# Reading a minibinder interface on a bacterial ATPase

The target is an ATPase from Galactobacter valiniphilus, possibly a single domain of the full protein, and the starting design is an 81-residue minibinder.

Target: MVHRVIVSVPPEAADRVLTARIGEWWPLEGHGVFGVGASVGFRAGAIVETSPSGEESVWGTVMDHVPGRWLEATWHPGGAPAGATRLSVRLASVPVATADGMVEGTEVRLEHSGWERRDDAPEARADYERGWPGVLERFALFAARSA

Starting binder: MEIELKATAKRLDEDIVKALVTLDDGGRLTMFFTKNGVNAVLENFDDVDYYTELPPLIAKRLKEEMKKHGDKFSFTMKVER

Here is the predicted structure of the unmutated complex.
Amino acid sequence: MVHRVIVSVPPEAADRVLTARIGEWWPLEGHGVFGVGASVGFRAGAIVETSPSGEESVWGTVMDHVPGRWLEATWHPGGAPAGATRLSVRLASVPVATADGMVEGTEVRLEHSGWERRDDAPEARADYERGWPGVLERFALFAARSA
Amino acid sequence: MEIELKATAKRLDEDIVKALVTLDDGGRLTMFFTKNGVNAVLENFDDVDYYTELPPLIAKRLKEEMKKHGDKFSFTMKVER
């Protein structure tokens, strides 16, 4: 499945919001393993949620990341690395309107693939198809506030 | 080709207006408009080149409508594909 977001910041800034600042916008209460009170971040080549008591859950492993251009990671929140799906994020510079004219913005293209690796693929895919828009709205909203 | 869109906007706080936009072709945008720019989540677009131009056009019209209305409003507009 593919999701697209346009944000009013250059690609390297959009990448930082998406990755370095993920913990400031990701809706953990509805889209986390530990949920309320936890934190999430990129650490040592992984995406890690940490509970208030310090328990960790790895959501995925970063396979490749070129800041401002693309991110590739395995994706298995709440599950094991065996049967992980894959996230592929691409960032491209695009013009975006502001109150004062045109600025450099970013098209973020998120592709979620590798569903054949999961035993529950139809149900899991449907859940993410419903869930990604709300997560990405939080990203888009936070990016708008941080510009 | 000319497409009609409908937008429903709601002020979320003093800084941000959220707009839900539906096009006659089934395309959808969720937009967040601030004085610093516009961000959009896009759904059901087959022609990807078209969607990079659409948010700026909607944002321009949204800015005009915000001057006329309170915390909630709607509008329609026509755009070229």

Every structure and outcome here is computed, so each verdict reflects a prediction and not a laboratory measurement.

The binder lays its fourth strand alongside a target strand, with binder A40 and L42 making backbone hydrogen bonds to target I6 and R4. Its sheet also covers a target helix: binder I16, T30, F32, N39 and V41 rest against the stretch from L136 to R145, while binder D13 and K18 form salt bridges with target R145 and E137. The binder's first helix adds contacts with target R4, I6 and A97.

Each variant is compared with the parent sequence, the best design so far, and replaces it only if predicted to bind better.

## 1. V38H

Predicted affinity is about the same. On the binder's fourth strand, V38 makes a backbone hydrogen bond to target S8. Histidine instead leans on target V96 and hydrogen-bonds to the backbone of A97, apparently an even trade.

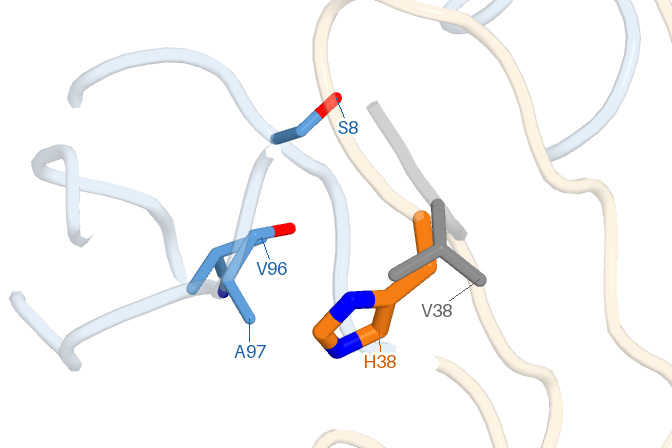
V38H near target S8, V96 and A97, with the old side chain in gray, the new one in orange and target residues in blue. Only one of the repeated predictions is pictured each time, with dashes for its possible hydrogen bonds; a bond that most other predictions lack is treated as absent in the text.

## 2. F32W/A40V

The modelled interaction gets much weaker, and the binder cannot be placed reliably. In the parent sequence, F32 on the third strand lies against target E137, A140 and L141, while A40 pairs with target I6. Both substitutions add bulk centrally, so crowding is plausible, but their effects cannot be separated here.

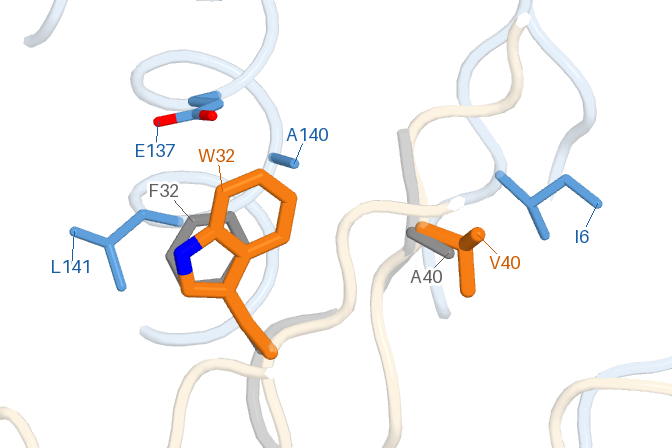
F32W/A40V with target I6, E137, A140 and L141.

## 3. N39K/L42K

This pair is predicted to weaken binding sharply, leaving no trustworthy complex. Binder N39 normally nestles among target V7, A140 and A144, hydrogen-bonding to S8 and the A140 backbone. Binder L42 rests on target R4 and I6. Lysine may fit poorly at 39, or its charge at 42 may repel R4.

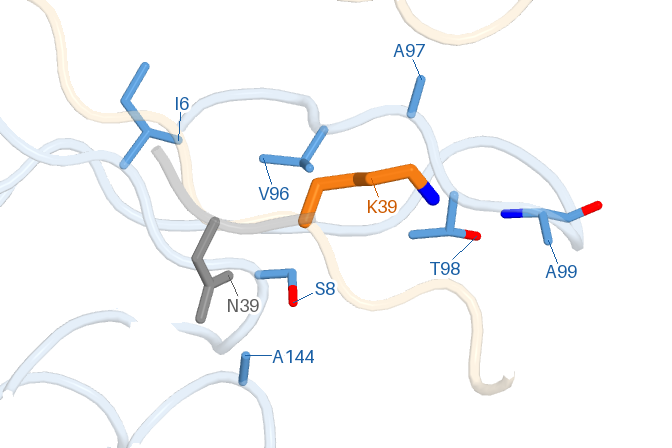
N39K with target residues including I6, S8, V96 and A144.

## 4. T34S/K63A

Predicted affinity is higher, and this variant becomes the parent sequence. Position 34, on the binder's third strand, only grazes target A144 as either threonine or serine. In the binder's helix, K63 brushes target A99, whereas alanine makes no lasting contact. These small changes do not explain the gain, and neither substitution can be credited alone.

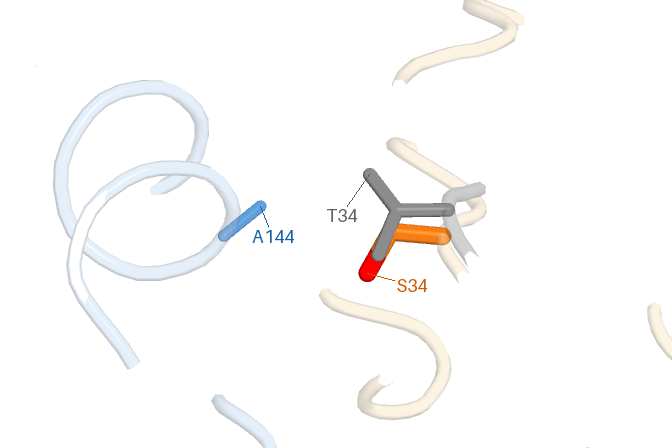
T34S beside target A144.

## 5. F32N/N39V

The combination is computed to be highly unfavorable, with no dependable binding geometry. Asparagine at binder position 32 removes the aromatic surface covering target A140 and L141. Valine at 39 has no side-chain group able to hydrogen-bond to target S8 or A140. Either loss could matter.

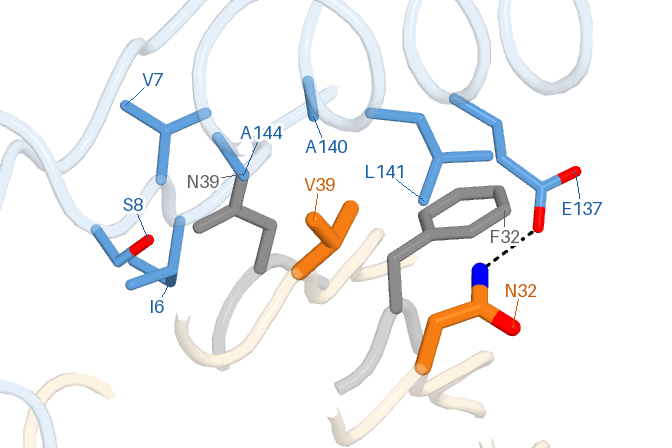
F32N/N39V with target residues including S8, E137, A140 and L141.

## 6. F32L/P56V

The modelled interaction is essentially unchanged. Binder L32 still covers target A140 and L141 but no longer reaches E137. Binder T30 also loses its hydrogen bond to E137, and N39 its packing on target A144. Meanwhile, valine at helix position 56 sits more firmly on target A97 than proline does. Leucine may be adequate at 32, or V56 may be compensating.

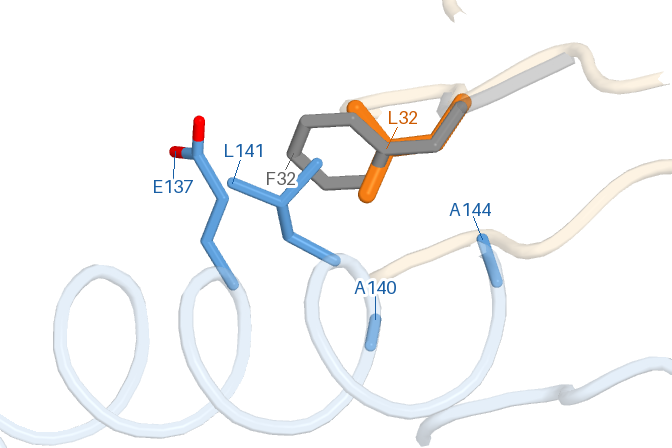
F32L with target E137, A140, L141 and A144.

## 7. L42M

Predicted affinity holds roughly steady. Methionine keeps the backbone hydrogen bond to target R4, though both it and binder Y51 lose their packing on target I6. This suggests that strand pairing matters more here than the exact shape of the nonpolar side chain.

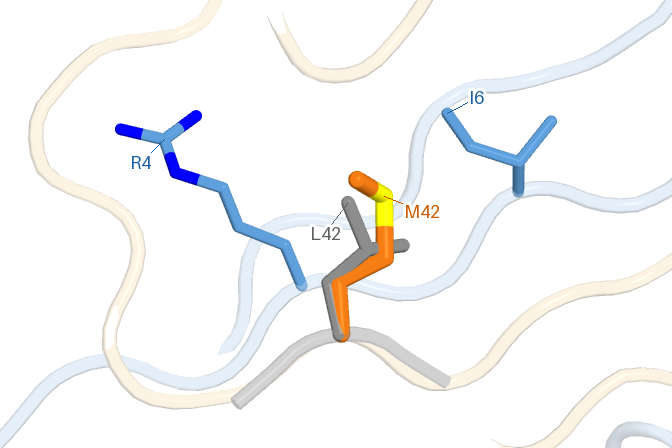
L42M beside target R4 and I6.

## 8. V38E

Predicted affinity is far lower, and no convincing bound arrangement emerges. In the current parent sequence, V38 only skims target I6, S8, V96 and A97. Since histidine is tolerated, the trouble probably lies with charge more than size: a carboxylate would be partly buried in largely nonpolar surroundings, with the acidic target D100 nearby.

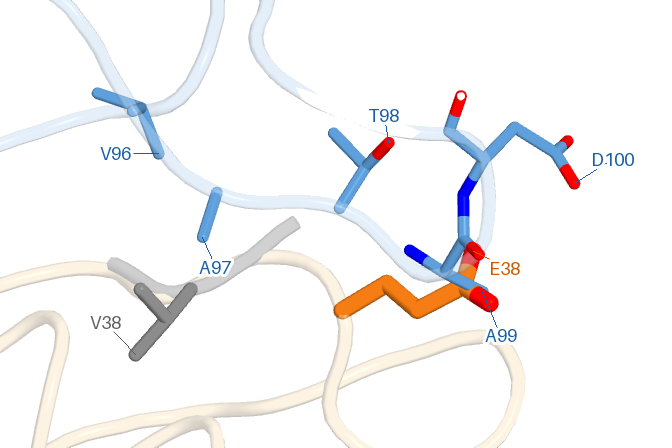
V38E laid onto the parent's pose, with target V96, A97, T98, A99 and D100.

## 9. N39F/A40L

The modelled interaction gets weaker. Binder F39 spreads over target V7, S8, A140, A143, A144 and A147, but asparagine's hydrogen bonds are gone. L40 keeps the strand pairing and adds packing on target I6. Binder S34 and V38 also gain hydrogen bonds to the backbones of target A144 and S8, respectively. The extra contacts may not repay the lost asparagine bonds, although L40 could carry its own cost.

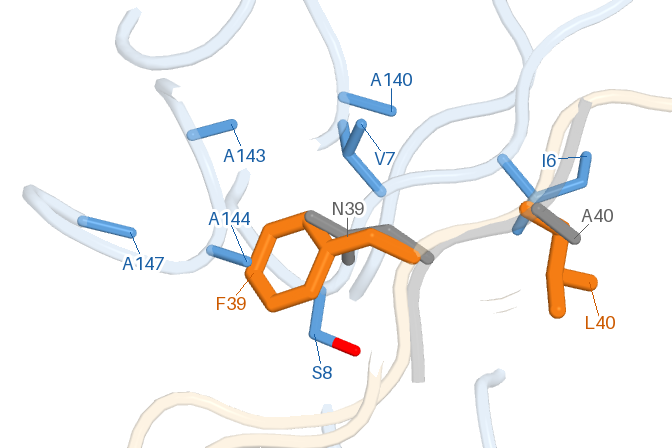
N39F/A40L with target residues including I6, S8, A140 and A144.

## 10. T52Y

This substitution is computed to be neutral. In the binder's helix, T52 makes only glancing contact with target I6. The longer tyrosine reaches target E107, lying against it and forming a hydrogen bond. Such a bond may gain little over the ones both groups could make with water.

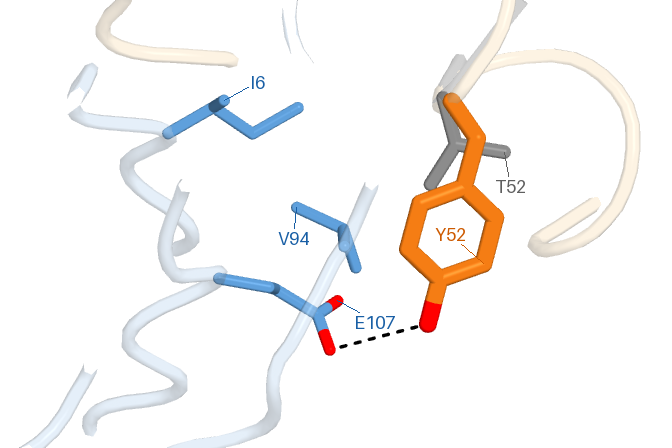
T52Y with target I6, V94 and E107.

## 11. L12M

Little changes in predicted affinity. On the binder's first strand, methionine settles against target L141, which leucine only brushes. The nonpolar pairing is reasonable, but the added contact seems too modest to matter.

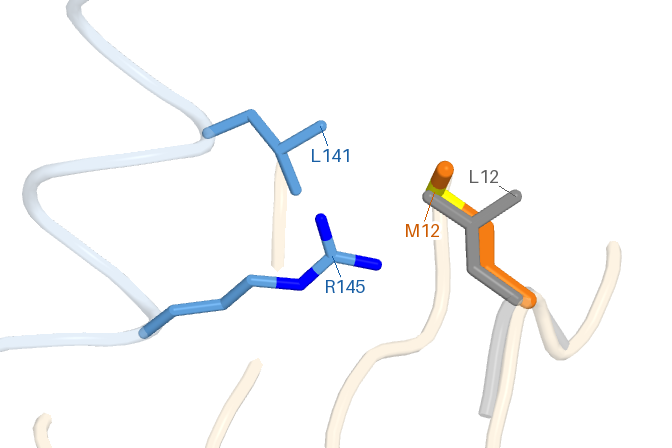
L12M near target L141 and R145.

## 12. E43Q

The modelled interaction stays about level. Glutamate and glutamine at this spot on the binder's fourth strand both rest on target P133. The contact appears to depend on their similar shape, with no need for a negative charge.

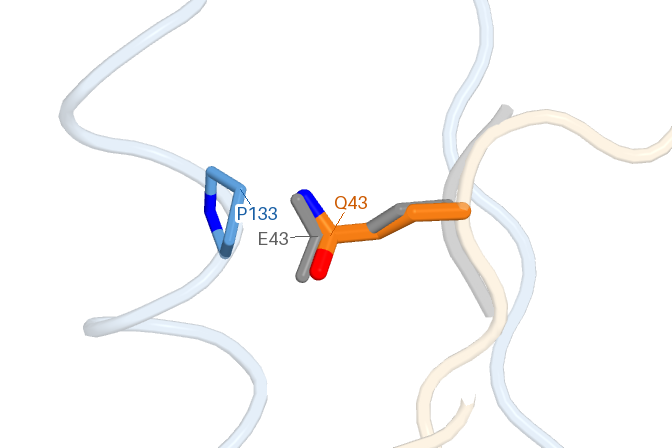
E43Q beside target P133.

## 13. T30N/K35Q

These substitutions are predicted to weaken binding. On the binder's third strand, N30 touches and hydrogen-bonds to target E137 just as threonine does. In the following loop, Q35 stays at the fringe of target T98 and A99, like lysine. The contacts offer no explanation, and either change could be responsible.

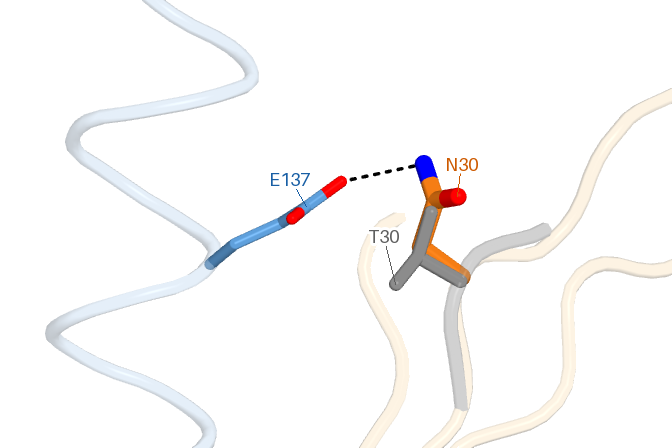
T30N beside target E137.

## 14. F32W

Predicted affinity is lower. Tryptophan still lies on target E137, A140 and L141, but other contacts suffer: binder I16 leaves target L141, binder K18 loses its salt bridge to E137, and binder Y51 leaves target I6. The larger ring probably disturbs the fit around it. The penalty is milder than with F32W/A40V, suggesting that A40V adds to the damage in that pair.

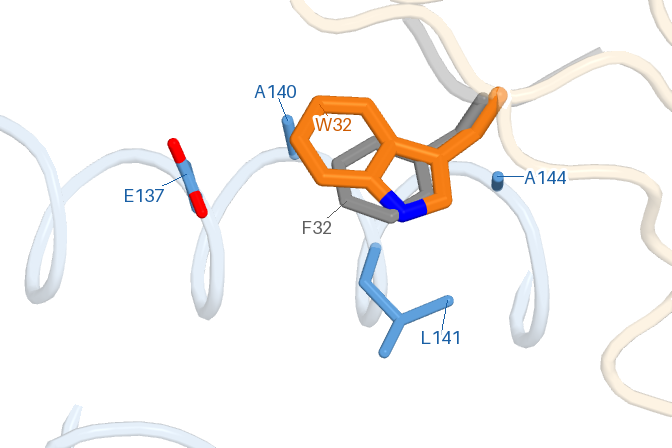
F32W with target E137, A140, L141 and A144.

## 15. N39W

The substitution is computed to be unfavorable. Tryptophan touches target S8 but gives up asparagine's hydrogen bonds and its seat among V7, A140 and A144. Binder T30 and V41 also lose interactions with target E137, and binder N36 leaves target A147. With position 39 changed alone, this is the clearest sign that the site suits a compact side chain that can both donate and accept hydrogen bonds.

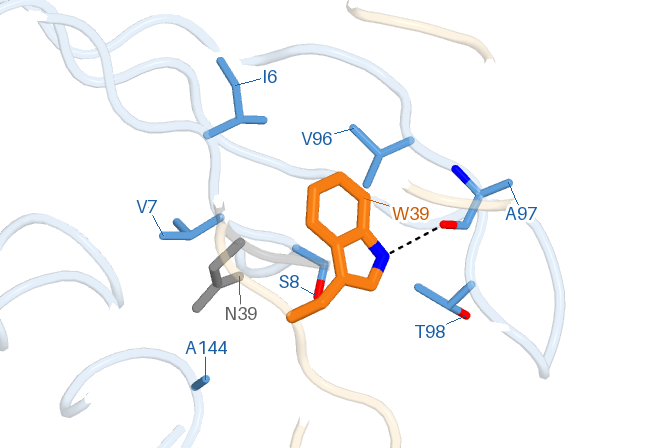
N39W with target residues including V7, S8, V96 and A144.

## 16. F32Y/N39V

The modelled interaction gets far weaker, and the binder shifts on the target. Binder Y32 hydrogen-bonds to target E137 and keeps L141 but leaves A140. V39 touches target A144 and bonds to S8 through its backbone. Binder V41 and L42 gain contacts along the target strand, while T30 loses target E137 and I16 loses target R145. Grip on the target helix seems to be traded for strand contacts, though the blame cannot be assigned to one substitution.

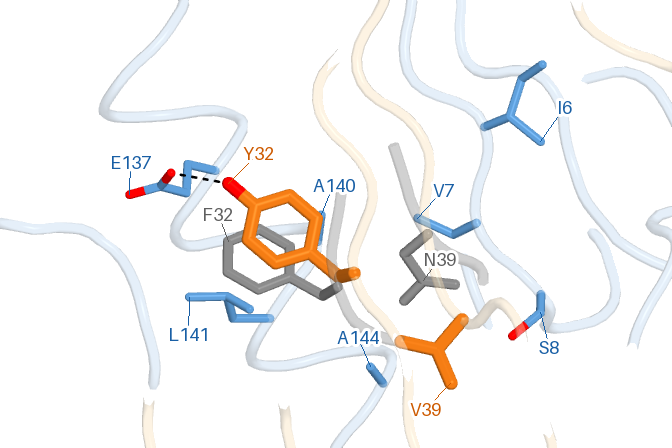
F32Y/N39V with target residues including S8, E137, L141 and A144.

## 17. A59L

This change is predicted to strengthen binding, and it joins T34S/K63A in the parent sequence. In the binder's helix, A59 has no consistent target contact, and leucine just reaches target T98. Elsewhere, binder D46 gains a salt bridge to target R4 and binder V48 settles on target E107, while binder Y51 loses its packing on both and its hydrogen bond to E107. The benefit may be indirect, with the larger side chain adjusting how the helix sits.

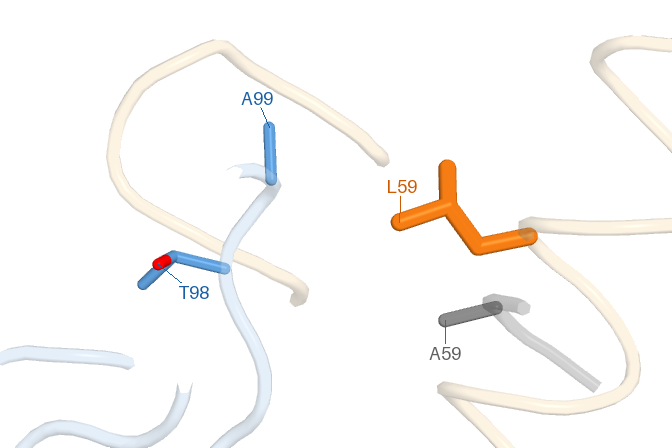
A59L near target T98 and A99.

## 18. S34M/N36F

Predicted affinity is about unchanged, so the parent sequence stays. Binder M34 makes fuller contact with target A144 than serine does. In the adjacent loop, F36 gives up asparagine's contact with target A147 and only skirts T98, D100 and V103. Binder N39 also loses a hydrogen bond to target S8. The gains and losses may cancel.

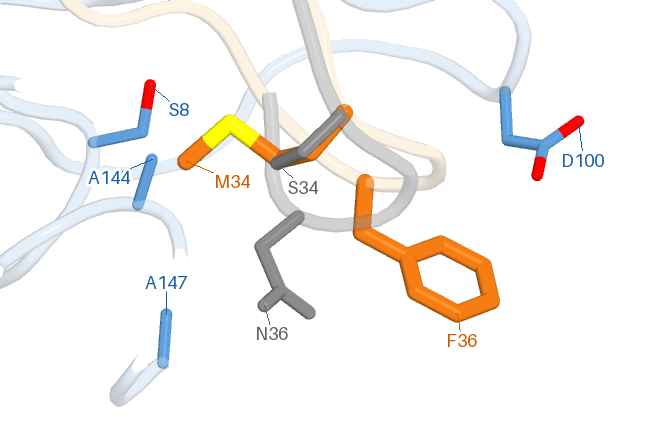
S34M/N36F with target S8, D100, A144 and A147.

## 19. V41P

The modelled interaction gets much weaker. Binder V41 bridges the target's strand and helix by touching V5, L136 and E137, whereas proline contacts only E137 and A140. Binder N39 loses its hydrogen bond to the target A140 backbone, and D46 its salt bridge to target R4, although binder F45 gains a backbone bond to R4. Proline suits strands poorly and probably distorts this one as well as abandoning the nonpolar patch.

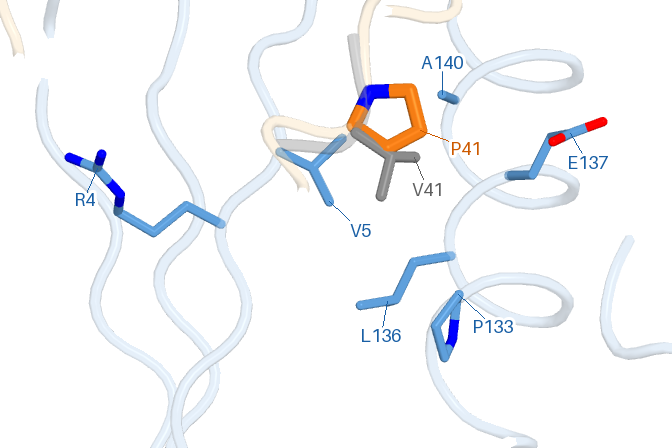
V41P with target residues including V5, L136, E137 and A140.

## The final design

The best design is T34S/A59L/K63A. Its predicted affinity is much higher than that of the starting binder, and its interface is modelled with confidence.

Final binder: MEIELKATAKRLDEDIVKALVTLDDGGRLTMFFSKNGVNAVLENFDDVDYYTELPPLILKRLAEEMKKHGDKFSFTMKVER

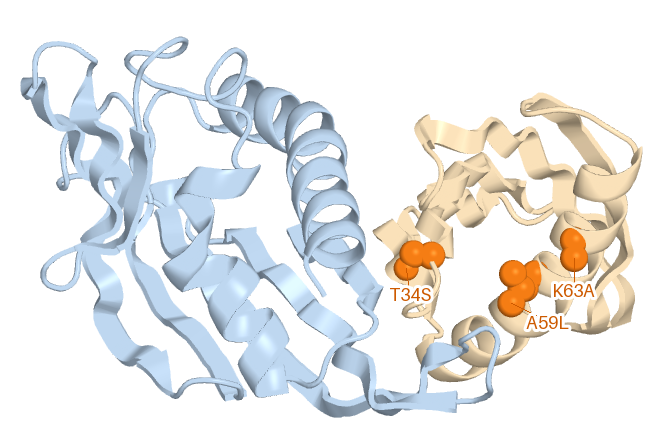
The final complex, with the target in pale blue, the binder in pale orange and side chains that differ from the start as orange spheres.

## What this target wants

The predictions favor a binder that pairs with the target strand at R4 and I6 while covering the neighboring helix. Binder positions 39 to 42 are central: asparagine at 39 to hydrogen-bond with target S8 and A140, a small residue such as alanine at 40, a strand-friendly nonpolar side chain at 41 for target V5 and L136, and leucine or methionine at 42. Binder position 32 favors phenylalanine, or possibly leucine, over target A140 and L141.

Around this core, the final model has binder I16 against target L141, A144 and R145, and salt bridges from binder D13, K18 and D46 to target R145, E137 and R4. None of these positions is varied, so their individual worth is unknown.

The predictions argue against tryptophan at binder position 32, glutamate at 38 and proline at 41, and every variant that replaces N39 fares worse. Added contacts at 12 and 52 bring no clear benefit. The computed gains come from the margins, with leucine at 59 and the pairing of serine at 34 with alanine at 63, all of which leave the core side chains in place.